# Binding the FAD-binding domain of NADH-cytochrome b5 reductase 1

The surface covered by this 89-residue minibinder was a patch of strands and loops, with hydrophobic side chains lying among charged ones. It belongs to the FAD-binding FR-type domain of NADH-cytochrome b5 reductase 1 from Ajellomyces capsulatus.

Target sequence: TEFQNFELKEKTIVSHNVAIYRFALPRPTDILGLPIGQHISLAATIEGQTKEIMRSYTPISSDQEAGYFDLLVKAYPQGNISKHLAGLRIGQTMKVRGPKGAMVYT

Starting binder: MTFKELKKFVKKTYEYYERLLKKYKKLKGDEADLVDDQMLTLAMLLKRVVHKHGQDIPQDKLDKVEVNFDNPEKNYKVIKDMYEYVKNQ

Backbone model:
């Protein structure tokens, strides 16, 4: 399974340290297709470092939601990926891959 | 989503959350934070799913499904209470 880039379309603040991030799938009819109990991996190279940092997340969107997936992300004091996401602007992308094969777009 | 499918979803969510909570209590630092994030995600997913598909669930029960972002044991009670309700229907 390969990492692919997904565009950030919406960012919703739900508390002082929790936000919902909505990422677009390539086509508006695509579904992520991730069963409950499974996760995807987010990856980023932190500024000033050459090593890629990865962290697993489970979307809060369901298989019945097409064209996007949503991630609930809590900011932890030492959380590199959550810090990277907090700095991400609408229209910028995030690297994501699925745990069992490719991200499903149909 | 049928009510039967909703009951199955709630049961699976409860079972998974319980396993994560037991794991969380044994962890520290970054590993605990990862499990905390997984539990929070399940609590929010439960909230969204039952509010969207819970036409057969009384509103007073739905109103009690809220997410505490800093108290995983409170979220466990919320999830458990919903599970106990739906399994008796």
């Amino acid at each position: 399974t390969e990492f692919q880039n997904f565009e950030l379309k919406e960012k919703t603040i739900v508390s002082h340290n929790v936000a919902i991030y909505r990422f677009a799938l390539p086509r508006p009819t695509d579904i992520l297709g991730l069963p409950i109990g499974q996760h995807i991996s987010l990856a980023a190279t932190i500024e000033g470092q050459t090593k890629e940092i990865m962290r697993s997340y489970t979307p809060i969107s369901s298989d019945q939601e097409a064209g996007y997936f949503d991630l609930l992300v809590k900011a932890y004091p030492q959380g590199n990926i959550s810090k990277h996401l907090a700095g991400l602007r609408i229209g910028q992308t995030m690297k994501v891959r699925g745990p069992k094969g490719a991200m499903v777009y149909t | 989503m049928t009510f039967k499918e909703l009951k199955k979803f709630v049961k699976k969510t409860y079972e998974y959350y319980e396993r994560l909570l037991k794991k969380y209590k044994k962890l520290k630092g970054d590993e605990a934070d990862l499990v905390d994030d997984q539990m929070l995600t399940l609590a929010m997913l439960l909230k969204r799913v039952v509010h969207k598909h819970g036409q057969d669930i009384p509103q007073d029960k739905l109103d009690k499904v809220e997410v505490n972002f800093d108290n995983p044991e409170k979220n466990y009670k919320v999830i458990k209470d919903m599970y106990e309700y739906v399994k008796n229907q």

The binder met this surface through its second helix and a loop carrying F69 and D70. Every structure and effect on binding described here was computed, not measured. Each binder variant was compared with the parent, the best design up to that point, and its mutations were kept only where stated.

## D33→L/T41→L

Binder D33 lay against target Y76 and hydrogen-bonded to it through the backbone, while T41 touched target T58. Changing both to leucine was predicted to diminish binding greatly. No reliable arrangement of the complex emerged, so contacts could not explain the loss.

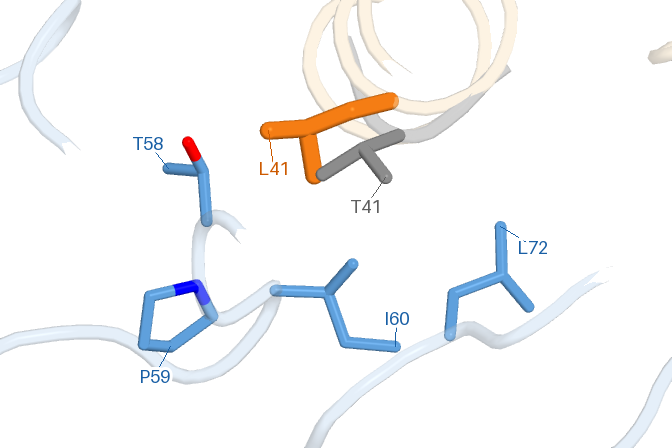
T41→L, with the old side chain in gray, the new one in orange, and target T58, P59, I60 and L72 in blue. These views use one predicted model apiece and draw its polar contacts as dashes; the text counts only contacts that most of the models share.

## D33→N/D36→N

Both aspartates contacted target Y76, and D36 also formed a salt bridge with target K74. Converting them to amides left predicted binding about the same. The hydrogen bonds to Y76 survived without the bridge, suggesting that this charge pair was dispensable.

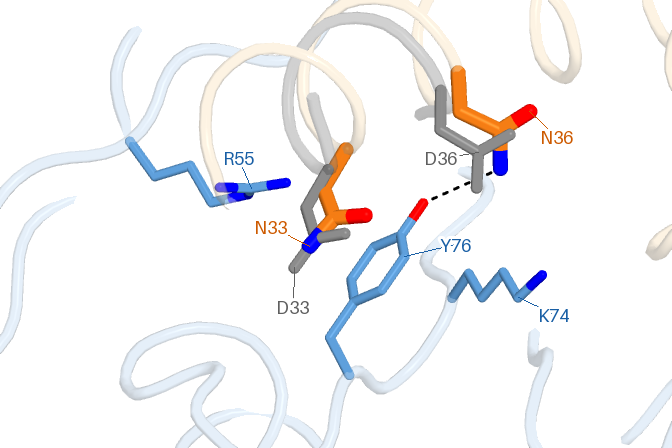
D33→N/D36→N beside target R55, K74 and Y76.

## L40→F/F69→L

Binder L40 rested on target L72 and K74, and F69 covered target V14, S15 and V18. Exchanging their side chains gave a predicted loss. F40 reached V18 and L72, but L69 touched only K74, and salt bridges to target R55 and D70 disappeared. Uncovering the strand patch or crowding the helix could have been responsible.

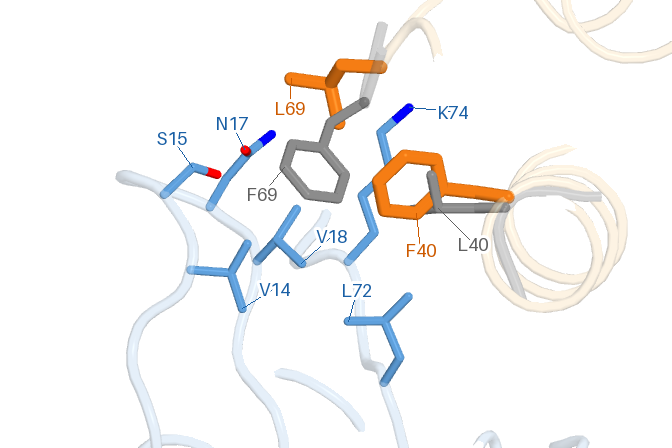
L40→F/F69→L with target V14, S15, V18, L72 and K74.

## Q38→E

Binder Q38 had no lasting contact with the target. The predicted effect of glutamate was positive, and this variant became the parent. E38 hydrogen-bonded to target T58, plausibly because a carboxylate is a good acceptor for a hydroxyl, and binder H53 settled against target Q64.

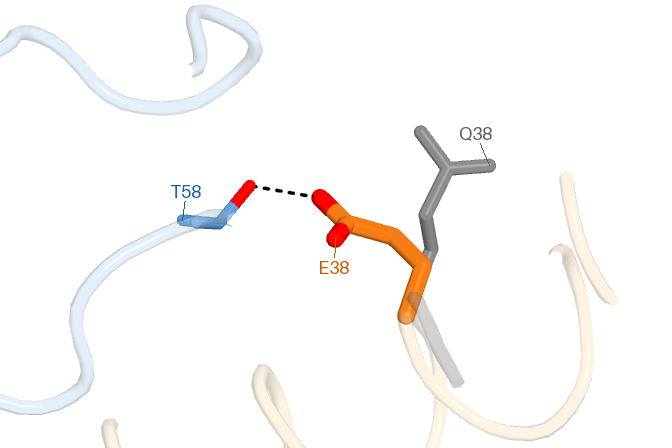
Q38→E next to target T58.

## D33→E/L45→P

This variant lengthened D33, beside target Y76, and put proline in place of L45, which leaned on target I60. The pair was expected to hurt binding. Both positions kept their partners, but binder L34 lost target R55, and D37 lost hydrogen bonds to target K74 and Y76. Proline may have distorted the helix.

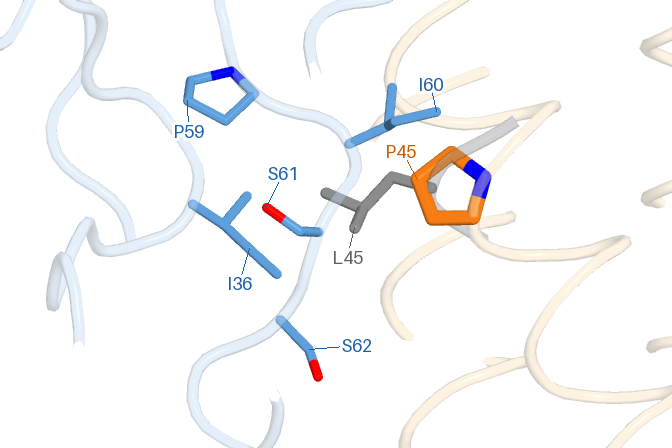
L45→P near target I36, I60 and S62.

## H53→Q

Binder H53 sat against target Q64. Glutamine made no appreciable difference to predicted binding. It preserved that contact, and binder K52 gained a salt bridge with target E65, perhaps too exposed to water to add much.

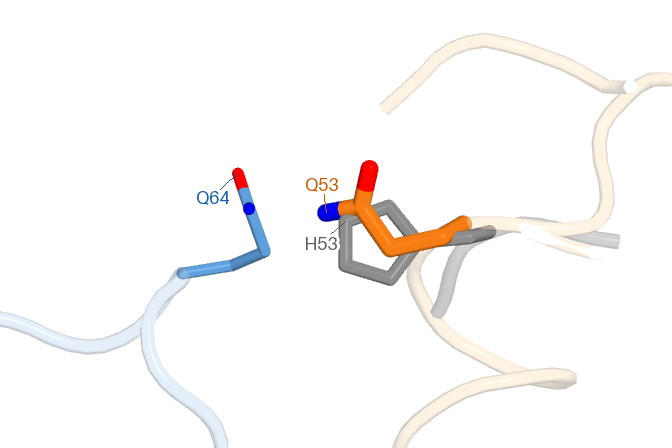
H53→Q alongside target Q64.

## D33→V/L45→F

Valine replaced D33 at target Y76, and phenylalanine replaced L45 at target I60. The predicted effect was negative. F45 spread across target I36, I60 and S62, but V33 and D37 lost their hydrogen bonds, and L34 left target R55. The bulky ring may have shifted the helix, although valine, a poor helix former, could also have contributed.

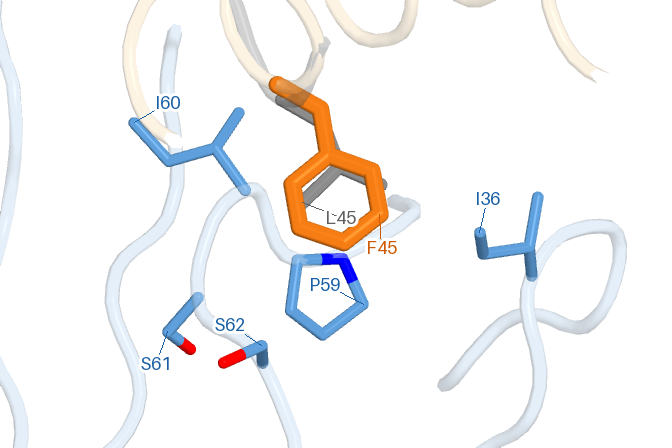
L45→F among target I36, I60 and S62.

## D33→L/V49→F

Binder D33 contacted target Y76, whereas V49 only grazed target S62. Leucine and phenylalanine together were predicted to be neutral. L33 retained both interactions with Y76, and F49 found no stable partner. This tolerance of L33 pointed to L41 as the likelier cause of the first variant's loss, though the parents differed.

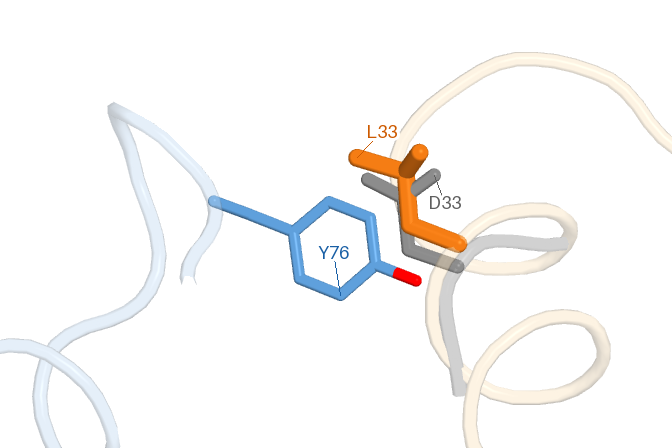
D33→L beside target Y76.

## L34→E/L45→I

Binder L34 lay along target R55, and L45 along target I60. Glutamate and isoleucine were predicted to boost binding, and both were carried forward. Each kept the same partner, while binder R48 no longer sat near the like charge of target R22. That relief, an acid near R55 or a closer fit at I60 might account for the gain.

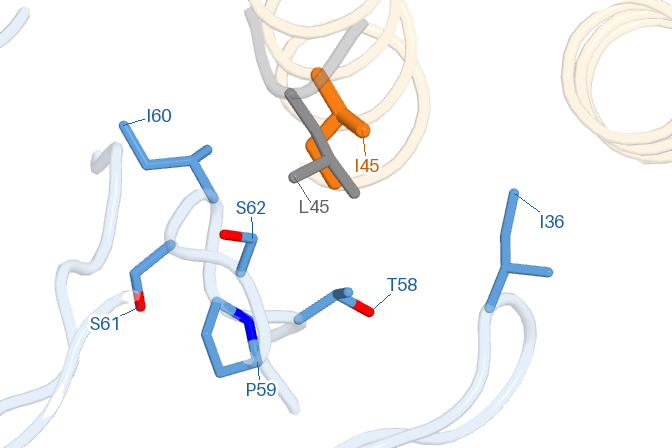
L45→I with target I36, T58 and I60.

## F9→I

F9, on the binder's first helix, just brushed target I36. Isoleucine left predicted binding essentially unchanged. It made no persistent contact, so the ring had probably contributed little.

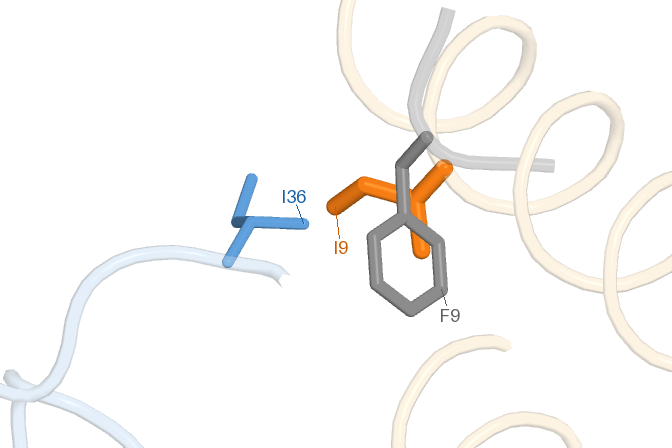
F9→I and target I36.

## D36→E/I45→D

Binder D36 engaged target K74 and Y76, and I45 rested on target I60. Glutamate and aspartate brought neither a predicted gain nor a loss. E36 kept the existing contacts, D45 hydrogen-bonded to target S62, and binder D37 paired with target R55. These polar interactions may have offset the lost hydrophobic contact.

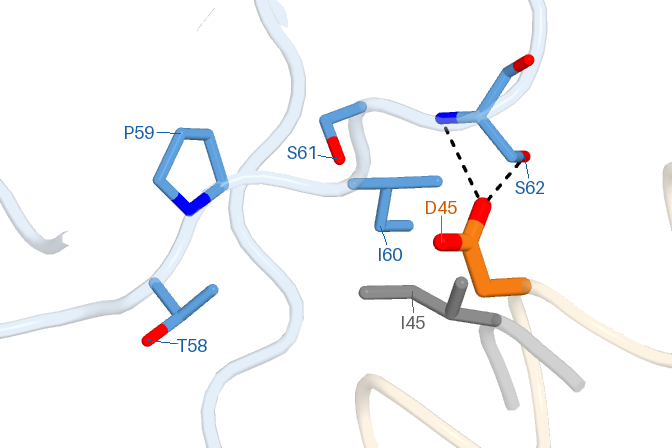
I45→D by the target loop from T58 to S62.

## A32→S/R48→K

Binder A32 had no regular partner, while R48 lay on target I60. The predicted effect of serine and lysine was negligible. S32 remained unengaged, and K48 bonded to the I60 backbone and paired with target E65, apparently an even trade.

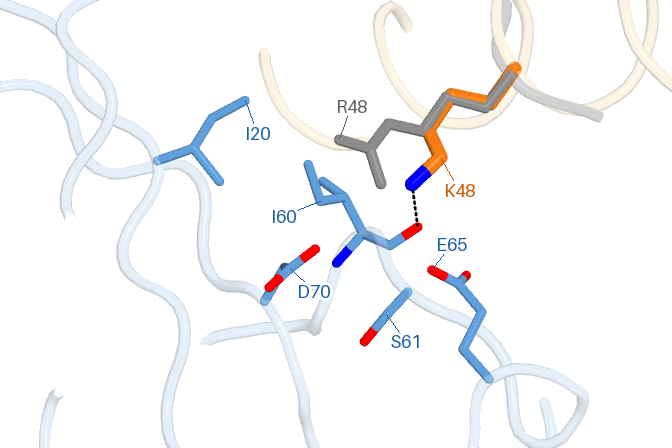
R48→K near target I60, E65 and D70.

## D37→Q/F69→Y

Binder D37 hydrogen-bonded to target Y76 and the K74 backbone, and F69 covered target V14, S15 and V18. Glutamine and tyrosine gave a large predicted gain, and both entered the parent.

Q37 added contact with target Y57 and a hydrogen bond to the target L72 backbone. Y69 kept the old ring's contacts, while binder E38 lost its bond to target T58. A longer side chain able to donate hydrogen bonds plausibly suited the strand backbone, but neither mutation was tested alone.

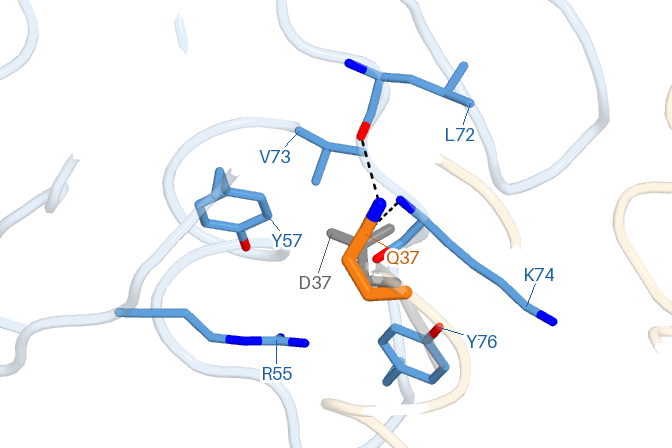
D37→Q among target Y57, L72, K74 and Y76.

## T41→S

Binder T41 pressed against target T58. Removing its methyl group left predicted binding about level. S41 only skimmed target T58, I60 and L72, but E38 regained its bond to T58 and binder L42 met target I36, possibly in compensation.

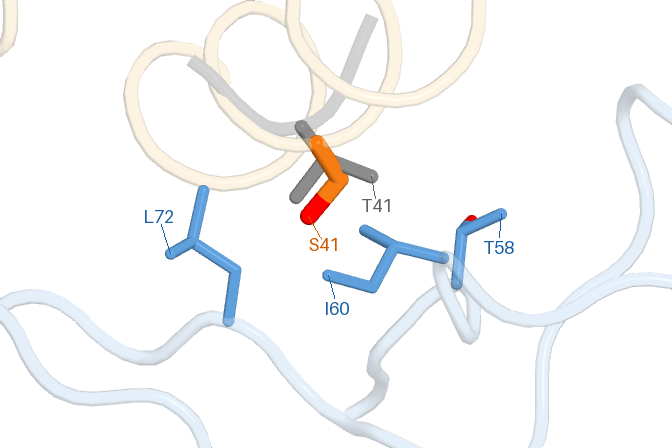
T41→S facing target T58, I60 and L72.

## E34→Y/Q37→Y

Binder E34 lightly touched target R55, while Q37 engaged target Y57, L72, K74 and Y76. Tyrosine at both positions was expected to hurt binding severely. Y34 lay on R55, and Y37 kept most of glutamine's contacts but lost the bond to the K74 backbone. That loss and the added bulk may have mattered, though the contacts hardly explained so large an effect.

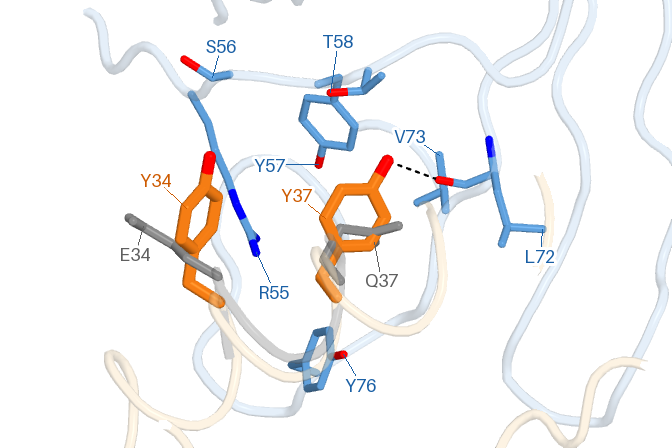
E34→Y/Q37→Y with target R55, Y57, L72 and Y76.

## Y16→K/T41→S

Y16, on the binder's first helix, had no consistent target contact, and T41 touched target T58. Lysine and serine were expected to help binding, and both were kept. K16 hydrogen-bonded to the backbone of target G37, S41 made only glancing contacts, and binder I45 and Y69 reached target I36 and L72, respectively. Because T41→S alone had been neutral in the same parent, the lysine probably supplied the gain.

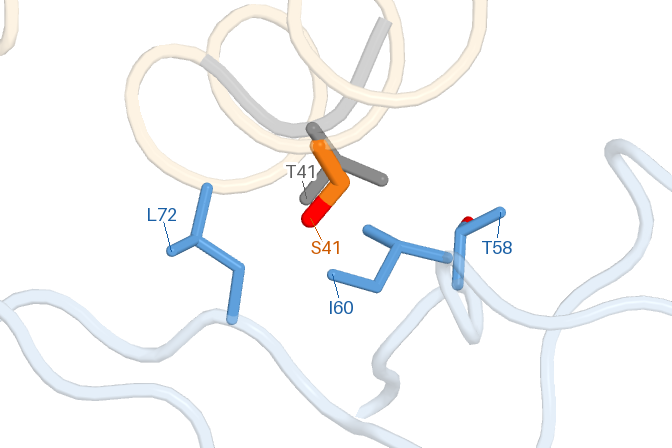
T41→S near target T58, I60 and L72.

## The final design

The best design carried Y16→K/L34→E/D37→Q/Q38→E/T41→S/L45→I/F69→Y, a large predicted gain over the start.

Final binder: MTFKELKKFVKKTYEKYERLLKKYKKLKGDEADEVDQEMLSLAMILKRVVHKHGQDIPQDKLDKVEVNYDNPEKNYKVIKDMYEYVKNQ

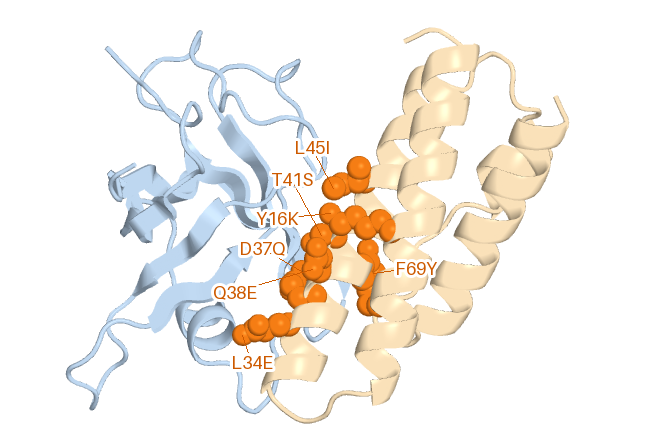
The whole final complex, with the target in pale blue, the binder in pale orange and side chains that differ from the start as orange spheres.

## What this target wants from a binder

The predictions favored a helix with an aliphatic center, where binder L40, M44 and I45 covered target V18, L72, I60 and I36. Beside it, they favored glutamine at binder position 37, bonding to the backbone of target L72 and K74, and an aromatic ring at 69 over target V14, S15 and V18. Evidence for the choices at 37, 40, 45 and 69 came from paired mutations, and M44 was never varied.

Around this center, the preferred binder residues were polar: lysine at 16 reaching the target G37 backbone, glutamate at 34 beside target R55, and glutamate at 38, although its bond to target T58 did not persist. Binder D36 and D70 paired with target K74, but position 36 tolerated a neutral amide, and 33, 48 and 53 also accepted substitutions.

The predictions argued for keeping binder position 41 small. With the caution that each was tried alongside another mutation, they argued against leucine at 41 or 69, proline or phenylalanine at 45, and aromatic bulk at 34, 37 or 40.